# Fitting a minibinder to Hat/HatR

A phenylalanine on a helix marks this site on Hat/HatR, the high-affinity carbon uptake protein of Oscillatoriophycideae. The starting 63-residue minibinder rests its first helix there and pairs its first strand with a target strand. Every structure and binding outcome here is computed, not measured.

Target sequence: MARYALVIGINHYDNPNFLPSLSKPAQDAEAVAQFLENTGTFANVERLPNRWIAAEKRYEVVPGQVTGNEVLQALQQILSGEQTRNQEVLIYFSGHGFRVINRIGDGEAYLATSDSQPDGKNAISLDRELNPLLLRSSLSNLVVGLKRQIKIKSSIIVKE

Starting binder: MILKIVLKFIQLALELRENRGDIVKQIIVDSSKSKDGKTIINVSITYIDKDGNQKIEEYTFKE

Computed backbone of the complex, before any changes:
């Protein structure tokens, strides 16, 4: 039995008036990825966003744009992929979270990505996307979510 | 400090899986500032024990 990880750290947000960019998520995600690799128990640690670092001969988590589609595709691959069938999965996320609330107070929680919009487009819905993917998975899985609250109160539109 | 706490709880989750067969389903680490400016870190761990029962444990750390 092998373990697989998807490690996500998002610094860049396309609309800073909605969500300000962050300075630590990618750096923290890379530290998490290296910690997981150093356990010797992971067959693969996928990084998002990533860049090949020729001097180190490896991929690293680097600051960069990560779209909602890229995050959703990576989640689908690790949770529903053939290679990870019946294997343990760890998902780590660091970045903004936000809620979309309509005029009557109904709300939905999202993980933000670089191209997320205030209405929830291009974000990852916890109830409609992430949780269903976890439930459909035949894997033993571990999800680690890191919700950072860095002075973004004016940037999170929770009342419409 | 947040990263060190995250790594310790990930290590704990892996050890619980290996030593007890527990399945840690979720670790949520959240940070905020107290009124006196110190960092408050909350950790919530949801896991399934070997009998299939879901458990939730919470921890608070202050800088």
């Amino acid at each position: 039995m092998a373990r697989y990880a998807l490690v996500i750290g998002i610094n860049h947000y396309d609309n800073p008036n909605f969500l300000p960019s962050l300075s630590k998520p990618a750096q923290d995600a890379e530290a998490v990825a290296q910690f997981l690799e150093n356990t010797g128990t992971f067959a693969n640690v996928e990084r998002l966003p990533n860049r090949w670092i020729a001097a180190e001969k490896r991929y690293e988590v680097v600051p960069g744009q990560v779209t909602g589609n890229e995050v959703l595709q990576a989640l689908q691959q690790i949770l529903s992929g053939e290679q990870t069938r019946n294997q343990e999965v760890l998902i780590y996320f660091s970045g903004h979270g936000f809620r979309v609330i309509n005029r009557i107070g109904d709300g939905e929680a999202y993980l933000a990505t670089s191209d997320s919009q205030p209405d929830g487009k291009n974000a990852i819905s916890l109830d409609r996307e992430l949780n269903p993917l976890l439930l459909r998975s035949s894997l033993s899985n571990l999800v680690v979510g890191l919700k950072r609250q860095i002075k973004i109160k004016s940037s999170i539109i929770v009342k419409e | 400090m947040i990263l060190k706490i995250v790594l310790k709880f990930i290590q704990l989750a892996l050890e619980l899986r290996e030593n007890r067969g527990d399945i840690v389903k979720q670790i949520i680490v959240d940070s905020s500032k107290s009124k006196d400016g110190k960092t408050i870190i909350n950790v919530s761990i949801t896991y399934i024990d070997k009998d299939g029962n879901q458990k939730i444990e919470e921890y608070t750390f202050k800088e």

Each mutant is built on and compared with the reference, the best design so far. Substitutions are always in the binder.

## 1. I28T

Ile28, on the first strand, has no lasting target contact. Taken alone, this mutant is predicted to bind about as tightly as the reference, which stays. Thr28 only grazes target Leu146 and Arg148, probably too lightly to matter.

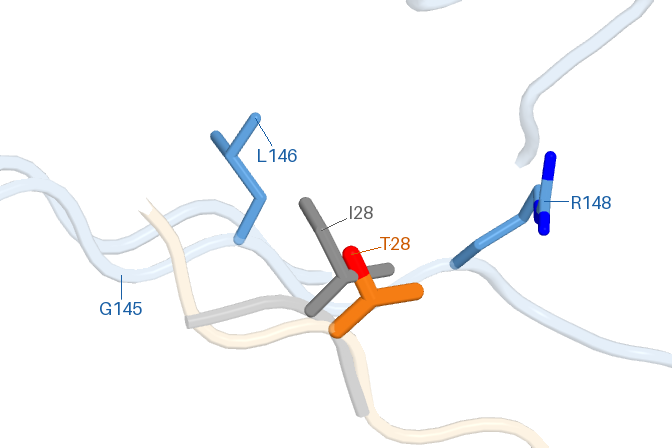
I28T near target Gly145, Leu146 and Arg148, with the old side chain gray, the new orange and target residues blue. Each close-up shows one of several predicted models, with close polar atoms joined by dashes; the description keeps to bonds found in a majority of the models.

## 2. R17H

Helix residue Arg17 packs against target Glu88 and forms a salt bridge with it. The mutant is dropped, with far weaker predicted binding. No reliable pose emerges to inspect, but histidine, shorter and mostly uncharged, is probably a poor partner for that carboxylate.

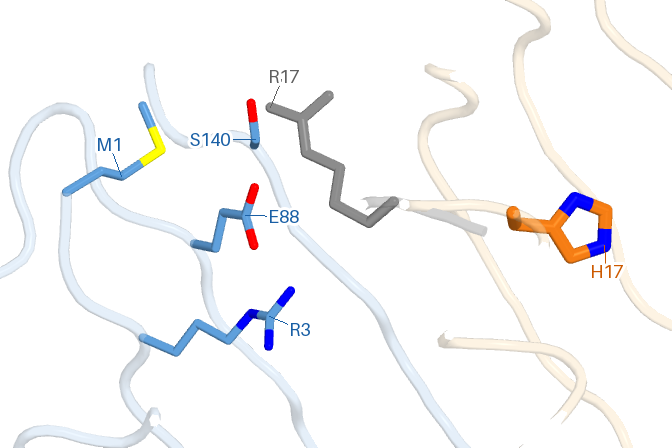
R17H, overlaid on the earlier design's pose, near target Arg3, Glu88 and Ser140.

## 3. L3F + R17N

In the helix, Leu3 rests against target Asp28 and Ala31, while Arg17 pairs with Glu88. In a word, predicted binding is worse. Phe3 adds target Val32, and binder Ile10, Ala13 and Leu14 gain contacts, but neutral Asn17 hardly reaches Glu88. The lost salt bridge is a plausible cost, though either substitution could contribute.

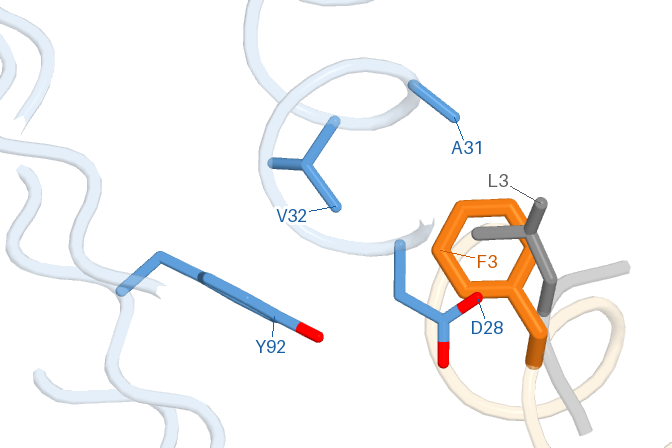
L3F near target Asp28, Ala31, Val32 and Tyr92.

## 4. L3F

Now only Leu3, beside target Asp28 and Ala31, changes. The binder's modelled hold loosens. Phe3 keeps both partners, while binder Ile28 gains target Arg148 and binder Leu14 stops packing against target Arg3. The bulky ring may disturb how the helix sits.

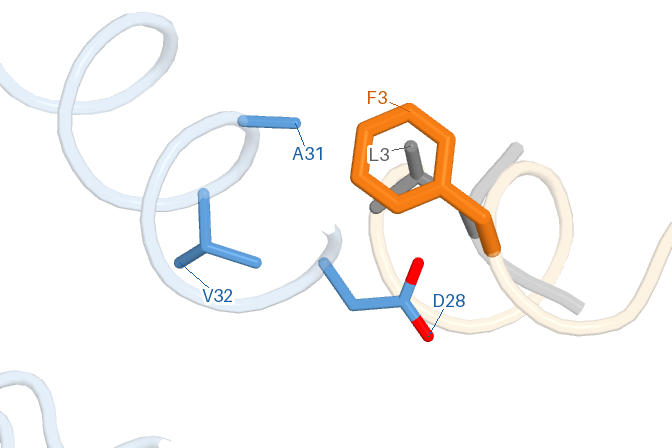
L3F near target Asp28, Ala31 and Val32.

## 5. V29F

Val29, on the first strand, just brushes target Leu146 and Lys147. Predicted binding goes up, and this mutant becomes the reference. Phe29 lies against target Gly145, whose lack of a side chain may leave room for a ring. Binder Val6 also gains target Tyr92, although binder Leu14 loses Arg3 and Phe42.

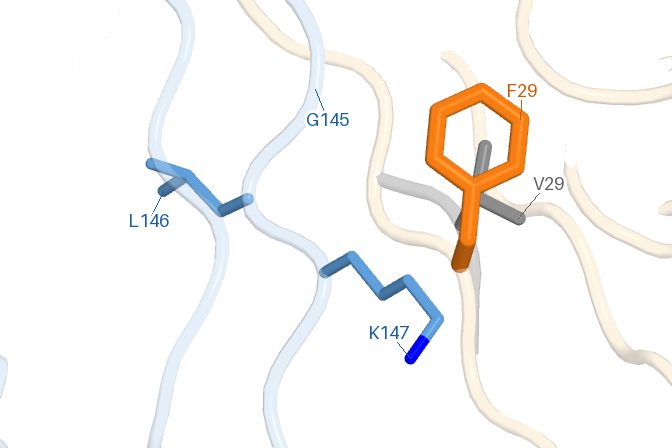
V29F near target Gly145, Leu146 and Lys147.

## 6. K25R + Q26I + I27V + I41L

On the first strand, Lys25 and Gln26 make backbone hydrogen bonds to target Val143; Ile27 makes them to Gly145 and Leu146 and packs against Val144. Ile41, on the second strand, has no regular target partner.

Relative to the reference, the set is predicted to disfavor complex formation. Arg25 and Ile26 no longer bond to Val143, Val27 keeps only the Leu146 bond, and Leu41 stays out of contact. Frayed strand pairing is the likely cause, though no single substitution can be blamed.

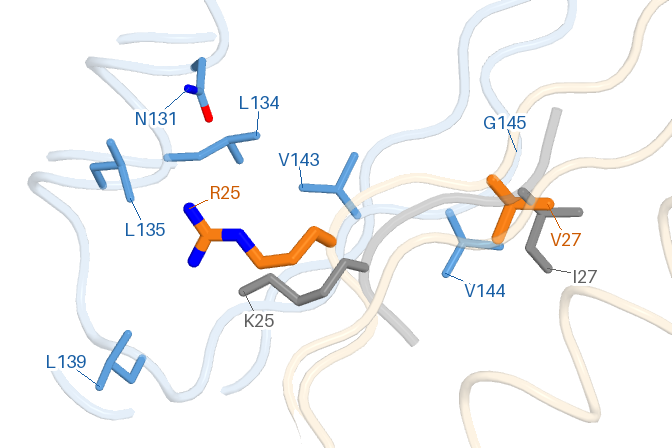
I27V and K25R near target Leu135, Val143, Val144 and Gly145.

## 7. R17K + F29N

Arg17 forms a salt bridge with target Glu88 and a hydrogen bond with Ser140; Phe29 covers Gly145. This pair is predicted to bind far less tightly than the reference. Lys17 touches Glu88 without the salt bridge, Asn29 merely skims target residues 146–149, and binder Ile10 loses Phe35. Positive charge alone may not replace arginine's forked tip, but losing the ring could matter as much.

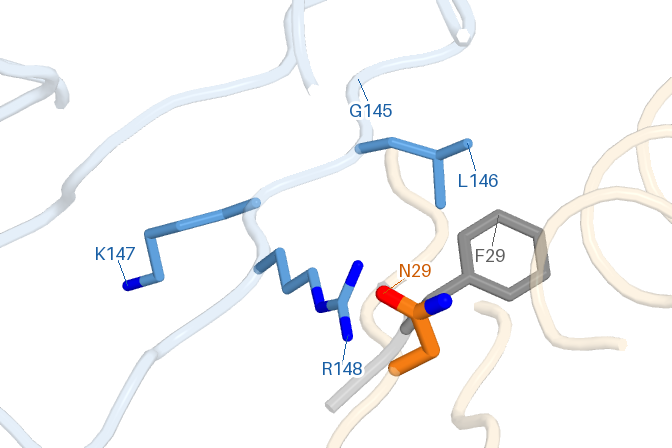
F29N near target Gly145, Leu146, Lys147 and Arg148.

## 8. Q11K + R17V

Helix residue Gln11 leans on target Phe35, and Arg17 engages Glu88 and Ser140. This one is discarded, as its computed binding is weaker. Lys11 keeps Phe35 and binder Leu14 regains Phe42, but short, nonpolar Val17 scarcely meets Glu88, making it the likelier culprit.

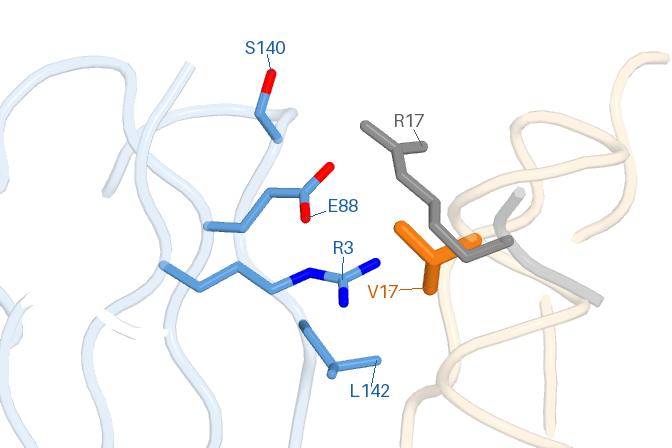
R17V near target Arg3, Glu88, Ser140 and Leu142.

## 9. Q11K + I45M

Gln11 lies against target Phe35, while Ile45, on the second strand, has no steady partner on the target. The prediction, in a word, is better, and both substitutions enter the reference. Lys11 still packs against Phe35, presumably through its methylenes, and Met45 makes no lasting contact, so the contacts don't explain the gain. The result does point to R17V as the liability in mutant 8.

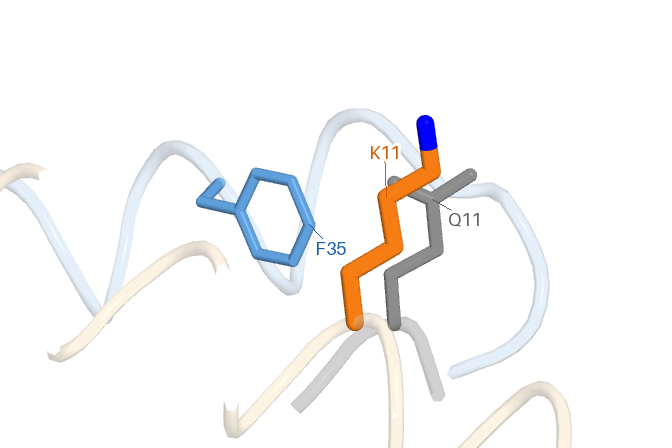
Q11K beside target Phe35.

## 10. L3I + R17I + S32Y + K55H

Leu3 contacts target Asp28 and Ala31, and Arg17 pairs with Glu88. Ser32 and Lys55, on the first and third strands, have no stable target contacts. With these substitutions, the predicted grip slackens. Ile3 keeps its partners, Tyr32 and His55 find none, and Ile17 only brushes target Arg3 and Glu88. Again, the missing salt bridge is the main suspect.

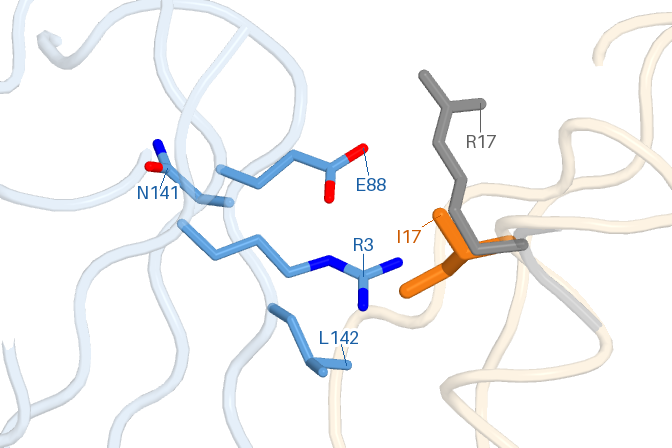
R17I near target Arg3, Glu88, Asn141 and Leu142.

## 11. L3I + V6I + E18D + S31D

In the helix, Leu3 meets target Asp28 and Ala31, Val6 meets Tyr92, and Glu18 forms a salt bridge with Arg3. Ser31, on the first strand, lacks a steady partner.

Computed binding rises, and all four substitutions carry forward. Ile3 and Asp18 preserve the old contacts, while Ile6 lightly touches target Val32, Tyr92 and Leu146. Asp31 adds a salt bridge to target Arg148, a tempting explanation that this combination cannot isolate.

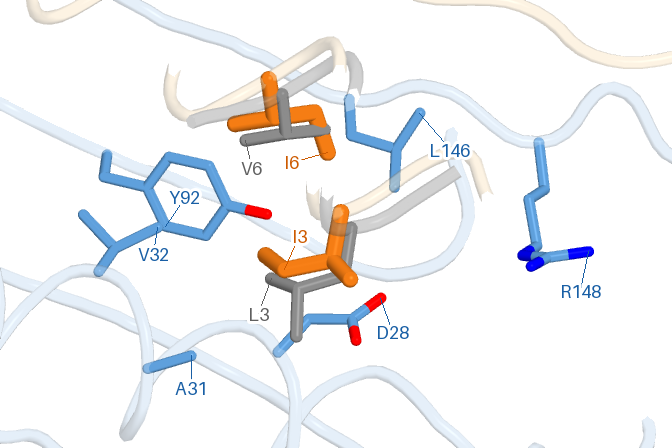
L3I and V6I near target Asp28, Ala31, Val32, Tyr92 and Leu146.

## 12. K35D

The binder's Lys35 sits in a loop without lasting target contact. The charge reversal seems to leave modelled complex formation unaffected, and the reference stands. Asp35 finds no partner either, which probably explains the indifference.

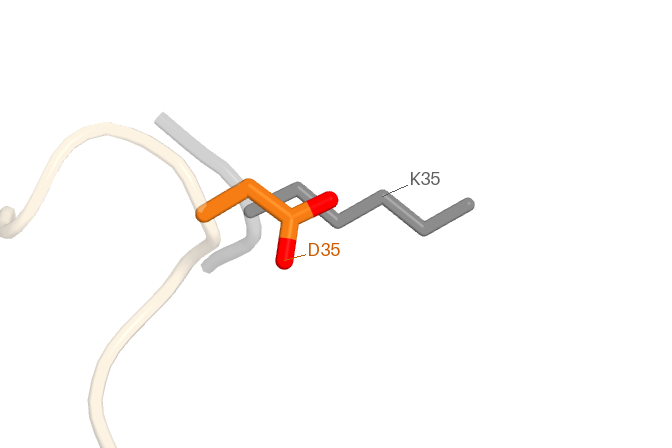
K35D, with no target residue close enough to draw.

## 13. D22M + K35D

Asp22 and Lys35 are both loop residues that do not engage the target. The mutant is expected to bind about as tightly as the reference and is not adopted. Met22 and Asp35 also stay clear, so the added hydrophobic side chain apparently has nothing to grip.

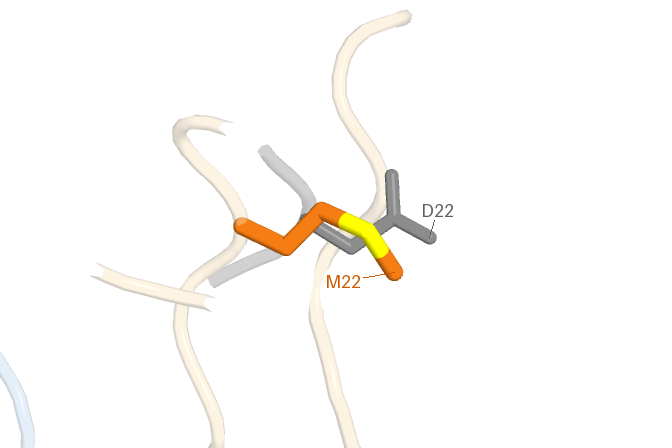
D22M, with no target residue near enough to show.

## 14. D31E + S32A

On the first strand, Asp31 pairs with target Arg148, while Ser32 has no regular contact. The prediction is no gain and no loss, so the reference remains. Glu31 gives up the salt bridge and only grazes target Lys147; Ala32 stays uninvolved. That bridge therefore looks dispensable, weakening it as the explanation for mutant 11.

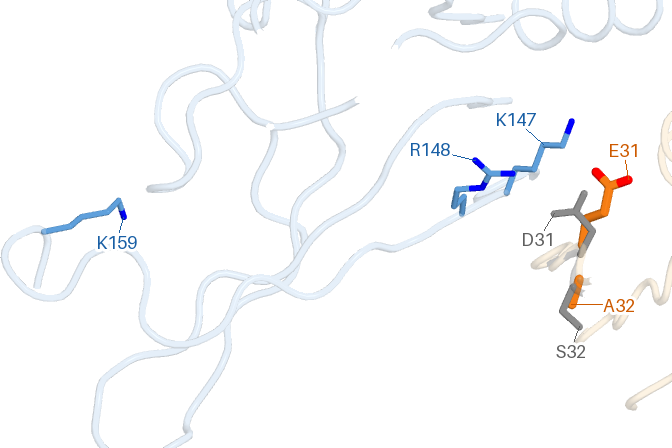
D31E and S32A near target Lys147, Arg148 and Lys159.

## 15. I6K + D18E

Ile6 lightly contacts target Val32, Tyr92 and Leu146, and Asp18 pairs with Arg3. Summed up, the computed result is worse. Yet Glu18 keeps its salt bridge, and Lys6 forms one with target Asp28 while packing against and hydrogen bonding to Tyr92. Stripping water from a charge in this largely nonpolar spot may cost more than those bonds repay, though D18E could contribute.

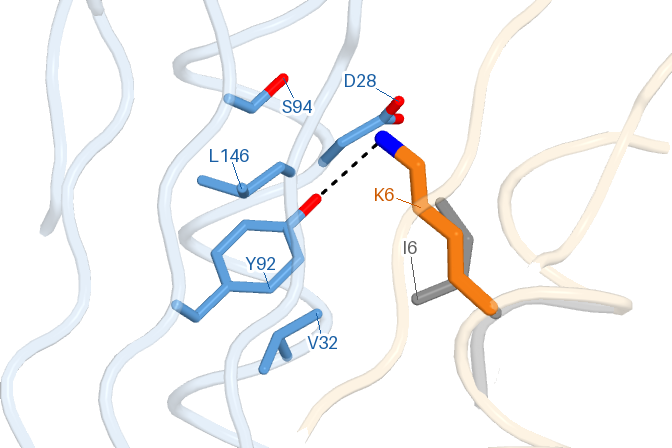
I6K near target Asp28, Val32, Tyr92 and Leu146.

## 16. L7M + F29L

Helix residue Leu7 packs against target Val32 and Phe35. In this reference, Phe29 rests on Val144 and makes a backbone hydrogen bond to Gly145. The predicted hold on the target weakens. Met7 adds target Ala31, and Leu29 adds a backbone bond to Lys147 but loses the Val144 packing. The ring's broad surface may be missed, or flexible methionine may fit less well.

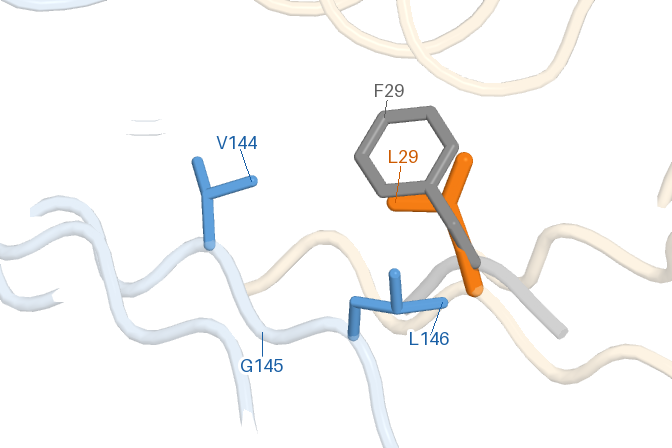
F29L near target Val144, Gly145 and Leu146.

## 17. L7K + L14F

Leu7 touches target Val32 and Phe35, and Leu14, further along the helix, touches Arg3 and Phe42. Modelled binding goes down. Phe14 keeps both partners and binder Ile6 settles against Tyr92, but Lys7 and binder Ile10 both lose Val32. A charge probably suits this hydrophobic patch poorly, though the larger Phe14 may share the blame.

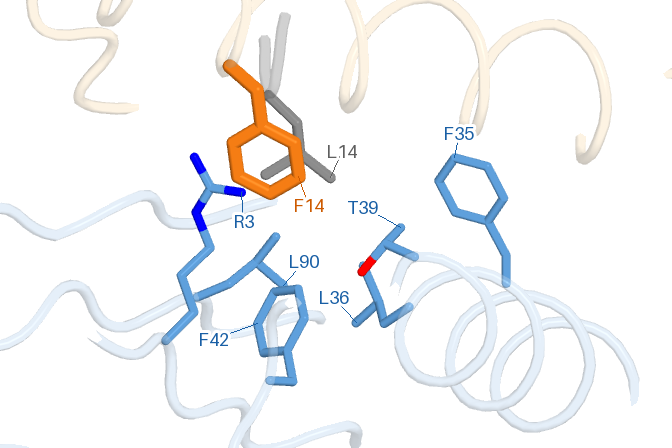
L14F near target Arg3, Phe35, Leu36, Thr39, Phe42 and Leu90.

## 18. K11V + R17H

Lys11 lies against target Phe35, and Arg17 forms its salt bridge with Glu88. Relative to the reference, the pair is predicted to strongly disfavor complex formation. Val11 and His17 touch the same partners, but the salt bridge disappears, the pose shifts and binder Leu14 loses Phe42. Given mutant 2, R17H is the likely driver.

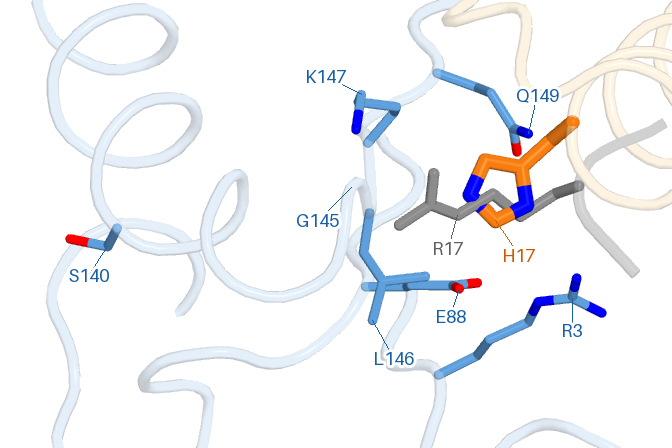
R17H near target Arg3, Glu88 and Ser140.

## The final design

The best design is mutant 11, carrying L3I + V6I + Q11K + E18D + V29F + S31D + I45M. It is predicted to bind far better than the start, with a confidently modelled interface.

Final binder: MIIKIILKFIKLALELRDNRGDIVKQIIFDDSKSKDGKTIINVSMTYIDKDGNQKIEEYTFKE

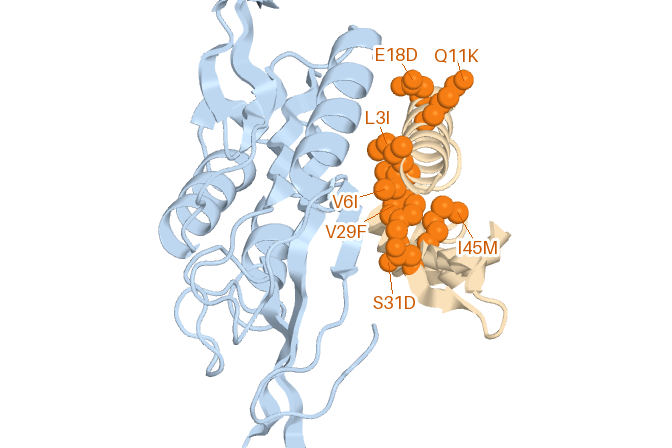
The final complex, with the target pale blue, the binder pale orange and side chains that differ from the start as orange spheres.

## What the target wants

The predictions favor arginine at binder position 17, paired with target Glu88; every mutant replacing it fares worse. Along the same helix, they favor aliphatic side chains at 3, 6, 7, 10 and 14, facing target Ala31, Val32, Phe35, Phe42 and Tyr92. Lysine at 11 can lie against Phe35, and an acid at 18 pairs with target Arg3.

On the first strand, they favor intact backbone pairing from Lys25, Ile27 and Phe29 to target Val143 and Gly145, with Ile27 and the Phe29 ring against Val144. Binder Ala13 and Val24 cover target Leu142. The salt bridge from Asp31 appears optional, and the changes tried at 22, 28 and 35 make little difference.

The predictions argue against phenylalanine at 3 and, less firmly because they were tested only in combinations, against lysine at 6 or 7, smaller residues at 29 and rewriting positions 25–27.